Scientist: The target is a zinc ribbon domain-containing protein from the Asgard group, possibly a single domain of it, and the binder is a nanobody.

Target: MDCPVCGRPIIENGEYCKYHDEANSNLYSSYEEWKKALPISWIEYLIEVEERKETGKWVKELIEYFRTIKSL

Starting nanobody: QVQLVESGGGLVQAGGSLRLSCAASGRTEEIFAVGWFRQAPGKEREIVGAINIGPGSTYYADSVRGRVTISRDYAQNTVYLQMNSLKPEDTAVYYCAAISAYSTNTDFREENFAYWGQGTQVTVSS

The predicted pose of the binder on its target:
């Protein structure tokens, strides 16, 4: 099966390729830390993360994917 | 709008197993987490367990720990509650519910669940 973000093979028992799987994990782990600092929704968090220059390309691709599959 | 529909309830003997399904439709991208709740006659509704849809991490209430498993199927937009070693005290209406991706509170507390199914009856005979 192919990664829905990029078409690479997905990891065993996973949803994404290894690059987007790691990006997905990091995105969620970071959200847990942001929630400790401020009242922020998942949607607001994605907007903030995407705007930052230091955010990696795998994470930005994943956020763009979330927008293309549904109204985010 | 998000719609949640439970299925799989019914009559089962004590010691038996049952799998409940929660099918999601509509704006499913707005779902951050799914929880299972139950309400027995004369009792307050209580959480059974929950799953964070993205990372797949789960929570189980102490009363059911070790006897239930929550899993998800992205292709079917469905979350399952597998219940084993059922007891008469598990008799209840079971609800699936979801936390919105727009919520600023994602703790697994009943008040943080914005979308609810209609419920499915589970009856465990002795």

Numbering runs sequentially along each chain. Where does the nanobody sit?

Colleague: It covers target helix residues Tyr28, Tyr31, Lys35, Trp42 and Ile43, and reaches Lys70 and Ser71 in the target's tail. All structures and effects of edits here are computed, not measured. Each mutant is compared with the reference, the best nanobody so far.

Scientist: Binder Glu29 rests against target Lys70 and Ser71, and binder Thr104 against target Pro39, Ile40 and Ser41. How would E29M/T104N change engagement?

Colleague: Predicted engagement weakens, with no reliable pose. Losing a charge beside lysine or threonine's methyl could each matter.

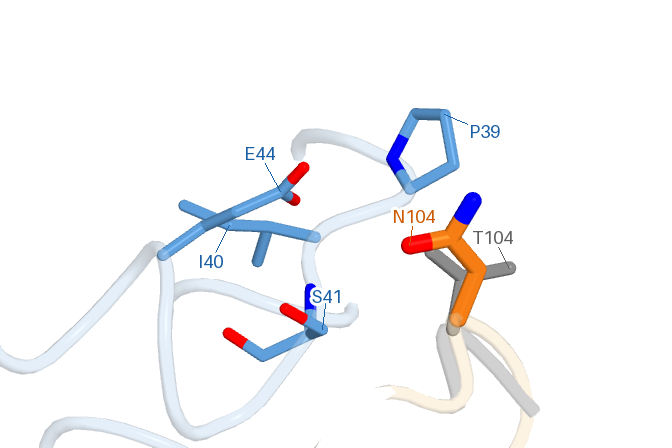
T104N near target Pro39, Ile40 and Ser41, with the old side chain gray, the new one orange and the target blue. Each close-up shows one of several predicted models, with close polar atoms joined by dashes; some don't hold up in repeat predictions, and the text doesn't count them.

Scientist: Binder Gly54 grazes target Asn24 and Tyr28, while binder Ala101 hydrogen-bonds backbone to backbone with target Trp42 and Ile43. Does G54R/A101Y/T104S improve binding?

Colleague: No, predicted binding declines sharply and the pose is uncertain. Tyrosine might crowd the backbone pairing, though any of the edits could contribute.

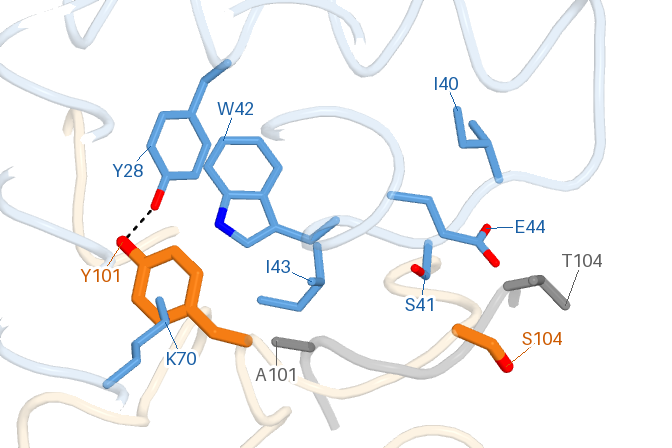
A101Y and T104S near target Ser41, Trp42 and Ile43.

Scientist: Binder Phe32 nestles against target Tyr28, Tyr31 and Trp42, and binder Ser103 skims target Tyr31 and Ile40 through Trp42. Is F32L/S103Y a good idea?

Colleague: A bad one: modelled binding drops, without a dependable pose. Leucine may suit that aromatic cluster less, or the new tyrosine may be too bulky.

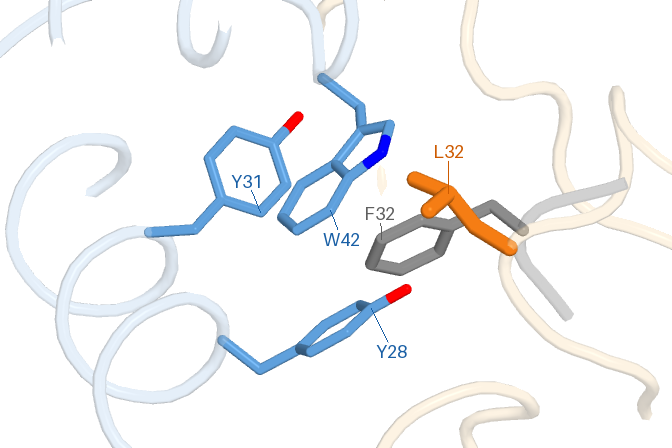
F32L beside target Tyr28, Tyr31 and Trp42.

Scientist: Binder Arg27 makes no lasting contact, unlike Ala101. What does R27S/A101D do to engagement?

Colleague: It greatly weakens predicted engagement, and no clear pose emerges. Burying a charge against target Trp42 and Ile43 is a plausible but unisolated cause.

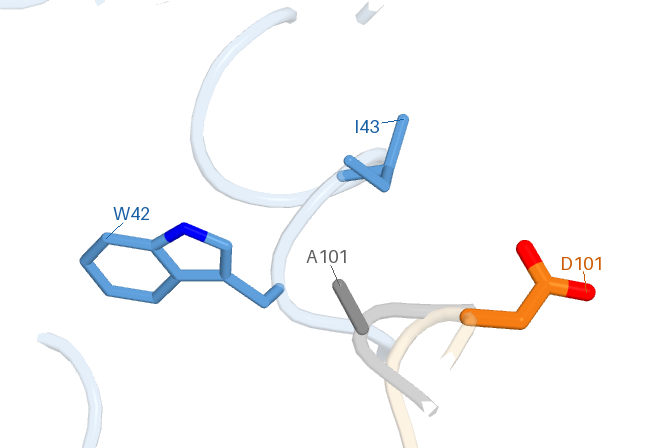
A101D, overlaid on the earlier pose, beside target Trp42 and Ile43.

Scientist: Does E29D alone, shortening the acid beside target Lys70 and Ser71, improve on the reference?

Colleague: No, predicted binding is on a par, so the reference stays. Binder Asp29 only brushes target Ile69, while binder Asn77 gains contact with target Leu72, perhaps compensating.

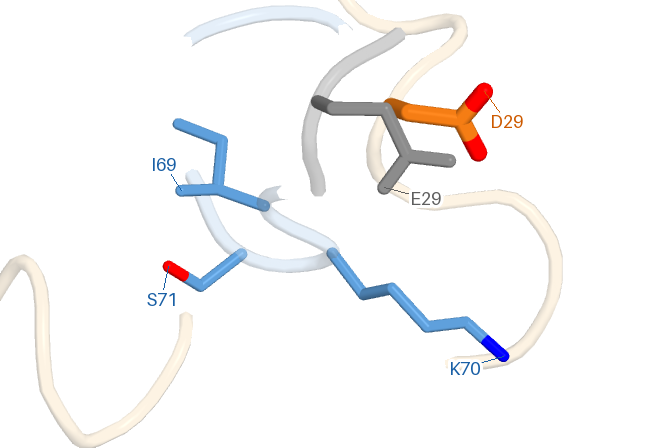
E29D near target Ile69, Lys70 and Ser71.

Scientist: Binder Tyr102 leans on target Ile43, next to Ala101's backbone pairing. Good or bad to change both, plus the binder's Phe32, with F32M/A101P/Y102L?

Colleague: Bad; computed binding plunges and the pose is unresolved. Proline lacks the backbone NH that pairing probably needs, but two aromatic rings also disappear.

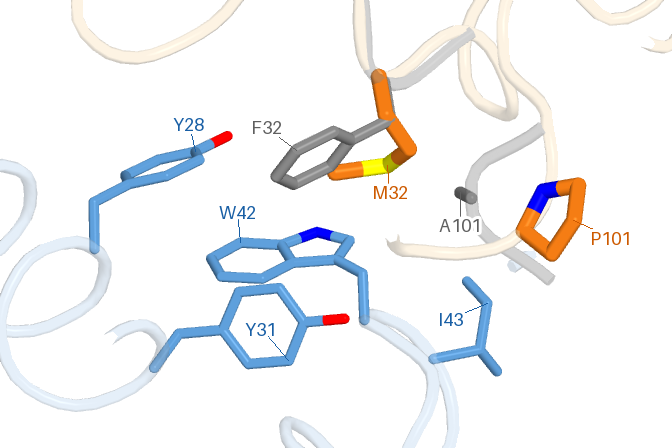
F32M and A101P, overlaid on the earlier pose, near target Tyr28, Tyr31, Trp42 and Ile43.

Scientist: Binder Ser57 has no regular partner, whereas Glu29 meets the target's tail. How would E29S/S57R affect engagement?

Colleague: It is predicted to weaken, with no trustworthy pose. Both mutants that remove the acid at 29 do worse, hinting that charge matters, though each carries another edit.

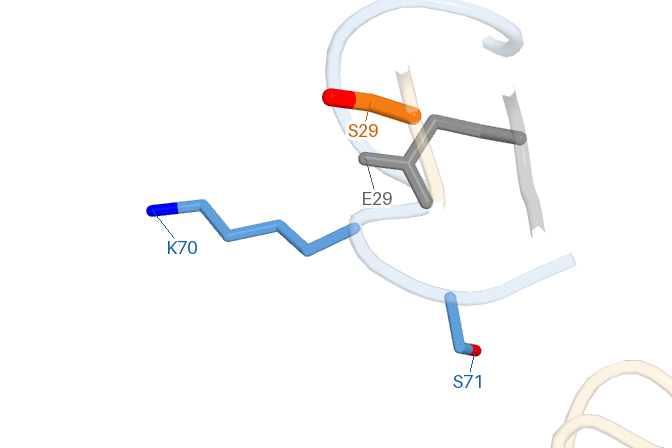
E29S near target Lys70 and Ser71.

Scientist: G54S/S103K/T104V changes two lightly touching binder residues and the threonine on target Pro39 through Ser41. Is binding better?

Colleague: No, it is expected to be far poorer, and the pose is unsettled. Larger side chains may crowd 54 or 103, but the cause is unclear.

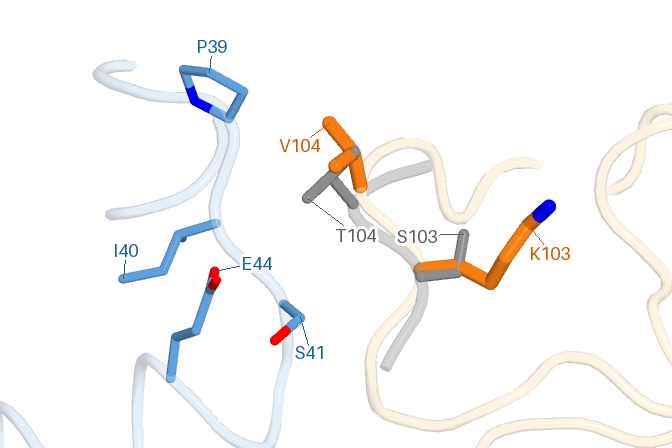
T104V and S103K, overlaid on the earlier pose, near target Pro39, Ile40 and Ser41.

Scientist: Binder Asn52 has no stable contact. Good idea to try N52I?

Colleague: Yes, predicted affinity rises, and this becomes the reference. Binder Ile52 meets target Tyr28, whose ring presumably suits a nonpolar neighbor. Binder Gly54 also gains a backbone hydrogen bond to target Tyr16, and binder Pro55 reaches target Trp42.

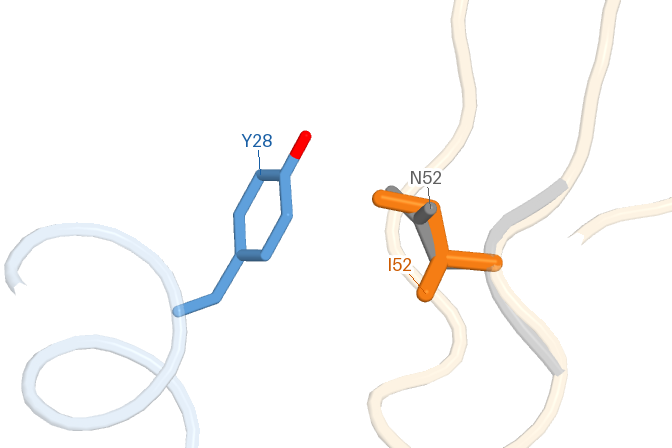
N52I beside target Tyr28, with the old binder overlaid on the new pose.

Scientist: Binder Ile52 and Pro55 both touch target Tyr28; the proline also contacts target Trp42 and bonds through its backbone to target Asn24. How would I52Y/P55M alter engagement?

Colleague: Modelled engagement weakens. Binder Tyr52 finds no steady partner and binder Met55 keeps only target Tyr28, suggesting these longer side chains fit less snugly.

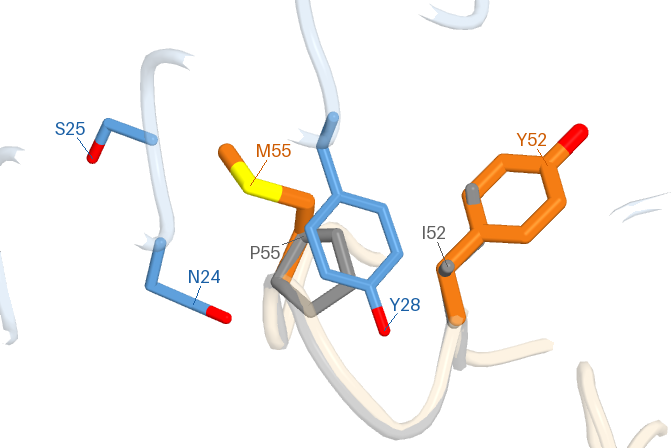
P55M and I52Y near target Asn24 and Tyr28, with the old binder overlaid on the new pose.

Scientist: Binder Thr28 just brushes target Ser71, and binder Ala101 still pairs with target Trp42 and Ile43. Does T28L/A101V improve binding?

Colleague: Yes, predicted binding improves, and both edits are kept. Binder Leu28 settles against target Ser71, Val101 preserves the pairing, and binder Arg72 hydrogen-bonds to target Leu72's backbone. Modest added nonpolar bulk may help at either position.

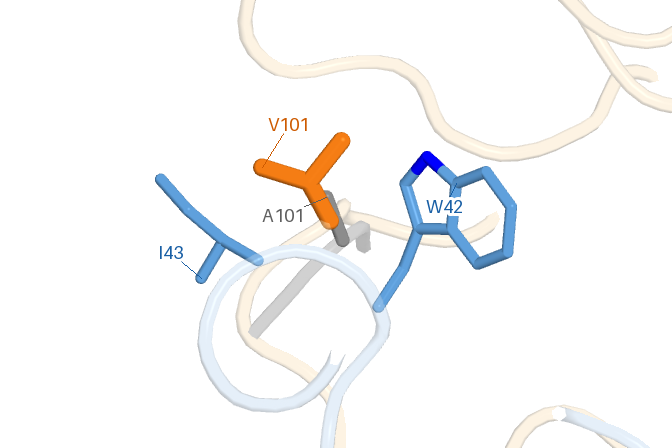
A101V beside target Trp42 and Ile43.

Scientist: Binder Leu28 touches target Ser71, Ile53 touches target Leu72, and Pro55 lies against target Tyr28, Trp42 and Phe66. Good or bad: L28F/I53P/P55L?

Colleague: Neither; predicted binding holds steady and the reference stands. The pose shifts, and binder Phe28 and Pro53 lose the tail. Leu55 retains target Tyr28, and a new backbone bond from binder Gly54 to target Asn24 may offset the losses.

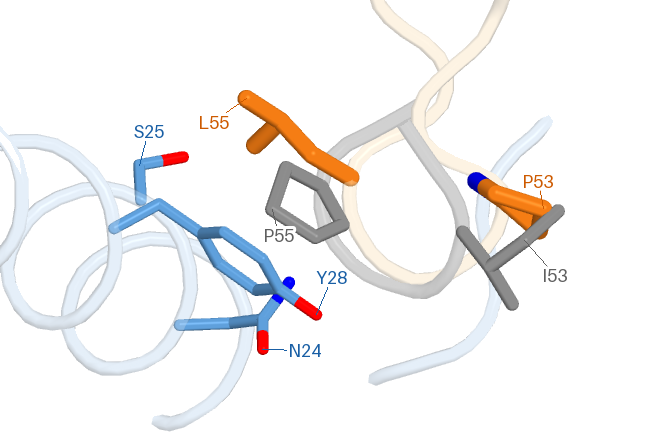
P55L and I53P near target Asn24 and Tyr28, with the old binder overlaid on the new pose.

Scientist: Binder Ser103 still only skims target Tyr31 and Ile40 through Trp42. What would S103Y alone do to engagement?

Colleague: It weakens computed engagement. The tyrosine touches the same residues just as lightly, so contacts don't explain the decline.

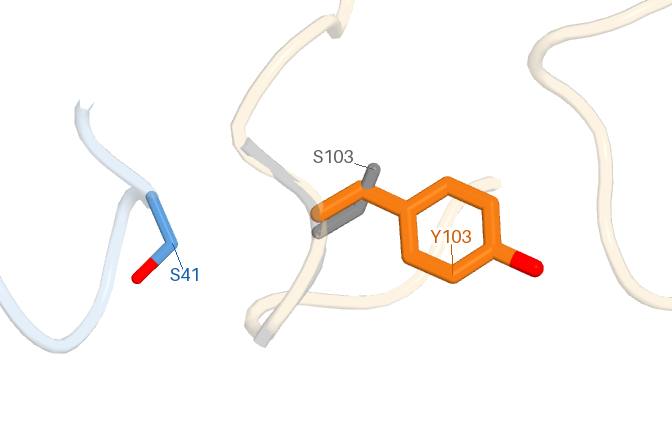
S103Y beside target Ser41.

Scientist: Binder Pro55 has its bond to target Asn24 and its aromatic neighbors. Does P55G bind better than the reference?

Colleague: Yes, by prediction, so it takes over. Yet binder Gly55 scarcely reaches target Asn24 and Tyr28. Binder Asn77 gains target Leu72, and removing proline's backbone constraint may let the loop sit more comfortably.

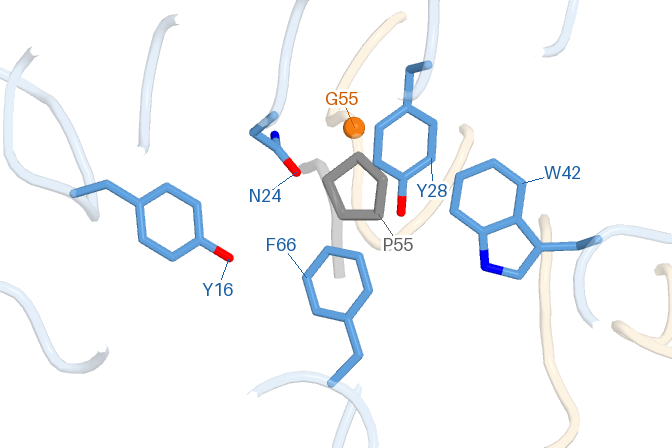
P55G near target Asn24, Tyr28, Trp42 and Phe66.

Scientist: Binder Leu28 meets target Ser71, Gly55 hardly touches anything, and Arg109 has no consistent contact. Is L28V/G55V/R109D a good idea?

Colleague: It is: predicted affinity rises, and all three edits carry forward. Binder Val28 contacts target Ser71 and Leu72, binder Val55 and Phe32 engage target Tyr28, and Asp109 stays unpartnered. Compact nonpolar packing is a likely reason, though no edit is isolated.

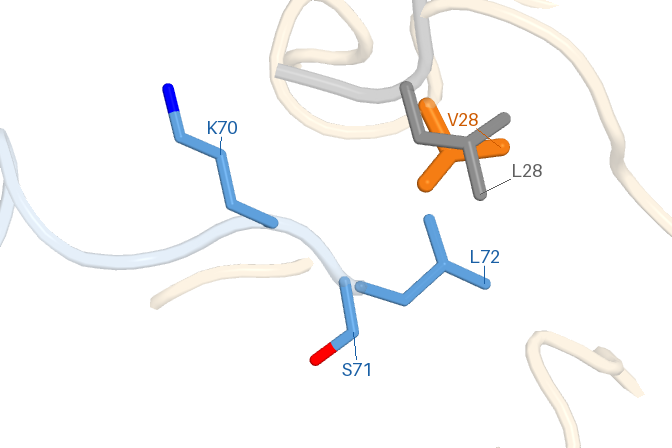
L28V near target Lys70, Ser71 and Leu72.

Scientist: Binder Val28 and Ile31 hold target Leu72, and Tyr102 rests on target Ile43. How would V28L/I31F/Y102F change engagement?

Colleague: Predicted engagement falls steeply. Binder Phe102 keeps target Ile43, but binder positions 28, 31, 53 and 77 all release the tail. Leucine is tolerated at 28 in earlier references, so Phe31 or the combination may be what dislodges it.

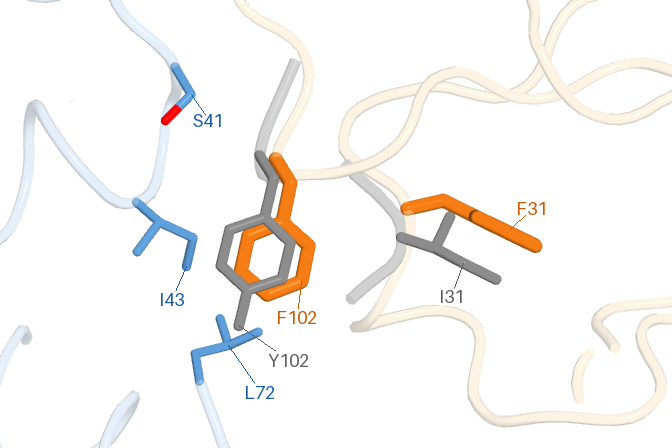
Y102F and I31F near target Ile43 and Leu72.

Scientist: Binder Thr106 hydrogen-bonds to target Tyr31 and Lys35, Asp107 forms a salt bridge with that lysine, and Ser103 touches lightly. Does S103E/T106P/D107T improve binding?

Colleague: No, modelled binding declines heavily. Binder Glu103 adds no firm contact. Pro106 keeps a backbone bond to target Lys35, but the Tyr31 bond and salt bridge vanish, and the hold on the tail loosens. Those polar links probably help anchor the binder.

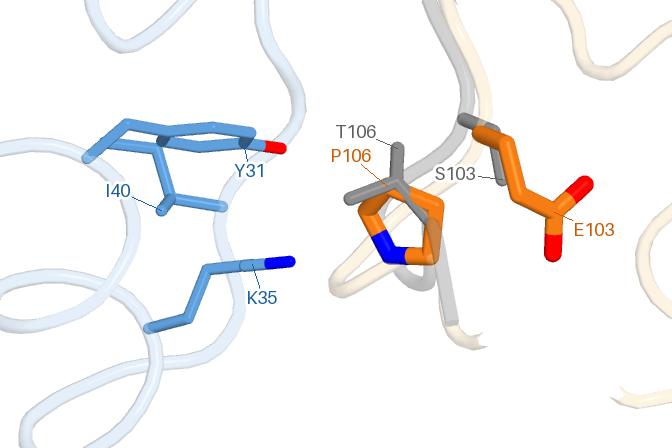
T106P and S103E near target Tyr31, Lys35 and Ile40.

Scientist: Binder Val55 sits against target Tyr28. Good or bad to restore proline with V55P?

Colleague: Bad; predicted binding drops sharply. Proline still touches target Tyr28, but binder Gly54 loses its backbone bond to target Asn24, and Val28 loses target Leu72. That again suggests proline constrains this loop unfavorably.

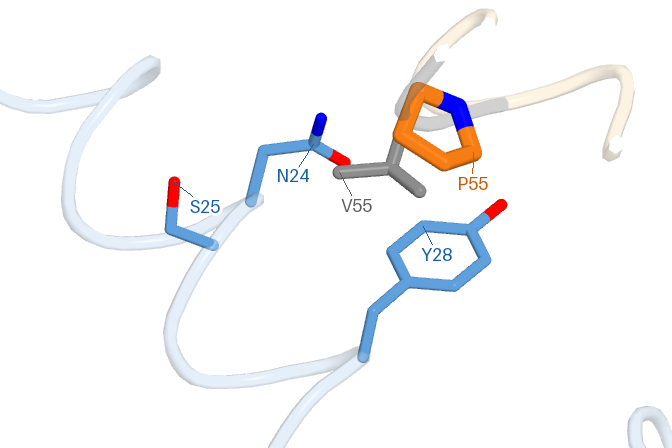
V55P near target Asn24, Ser25 and Tyr28.

Scientist: Which design is best overall?

Colleague: The one carrying T28V/N52I/P55V/A101V/R109D, predicted to bind far better than the start, with a confidently modelled interface.

Final nanobody: QVQLVESGGGLVQAGGSLRLSCAASGRVEEIFAVGWFRQAPGKEREIVGAIIIGVGSTYYADSVRGRVTISRDYAQNTVYLQMNSLKPEDTAVYYCAAISVYSTNTDFDEENFAYWGQGTQVTVSS

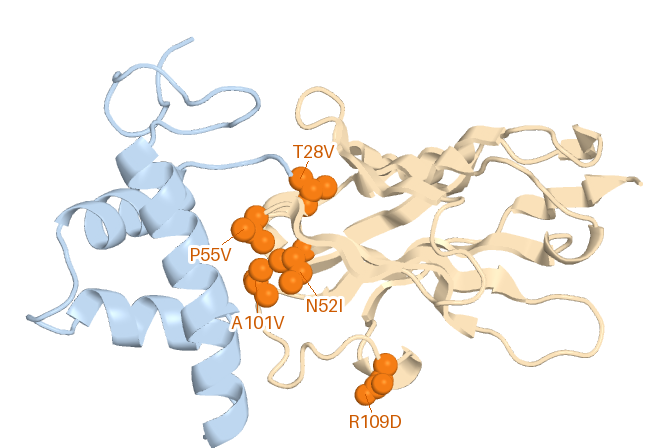
The final complex, with the target pale blue, the binder pale orange and side chains differing from the start as orange spheres.

Scientist: So what does this target want from a binder?

Colleague: The predictions favor nonpolar cover for target Tyr28, from binder Phe32, Ile52 and Val55, and a small nonpolar residue at binder 101 pairing backbones with target Trp42 and Ile43, supported by Tyr102 and Thr104. Target Leu72 suits branched aliphatic side chains at binder 28, 31 and 53, plus a hydrogen bond from Asn77.

Polar links complete the modelled interface: binder Gly54 to target Asn24, Thr106 to target Tyr31 and Lys35, Asp107 to target Lys35, and Arg72 to target Glu15. An acid at binder 29 may help too.

The clearest things to avoid on the binder are proline at 55 and tyrosine at 103. Combined edits also cast suspicion on bulk, charge or proline at 101, aromatics at 31 and 52, and losing the links to target Lys35.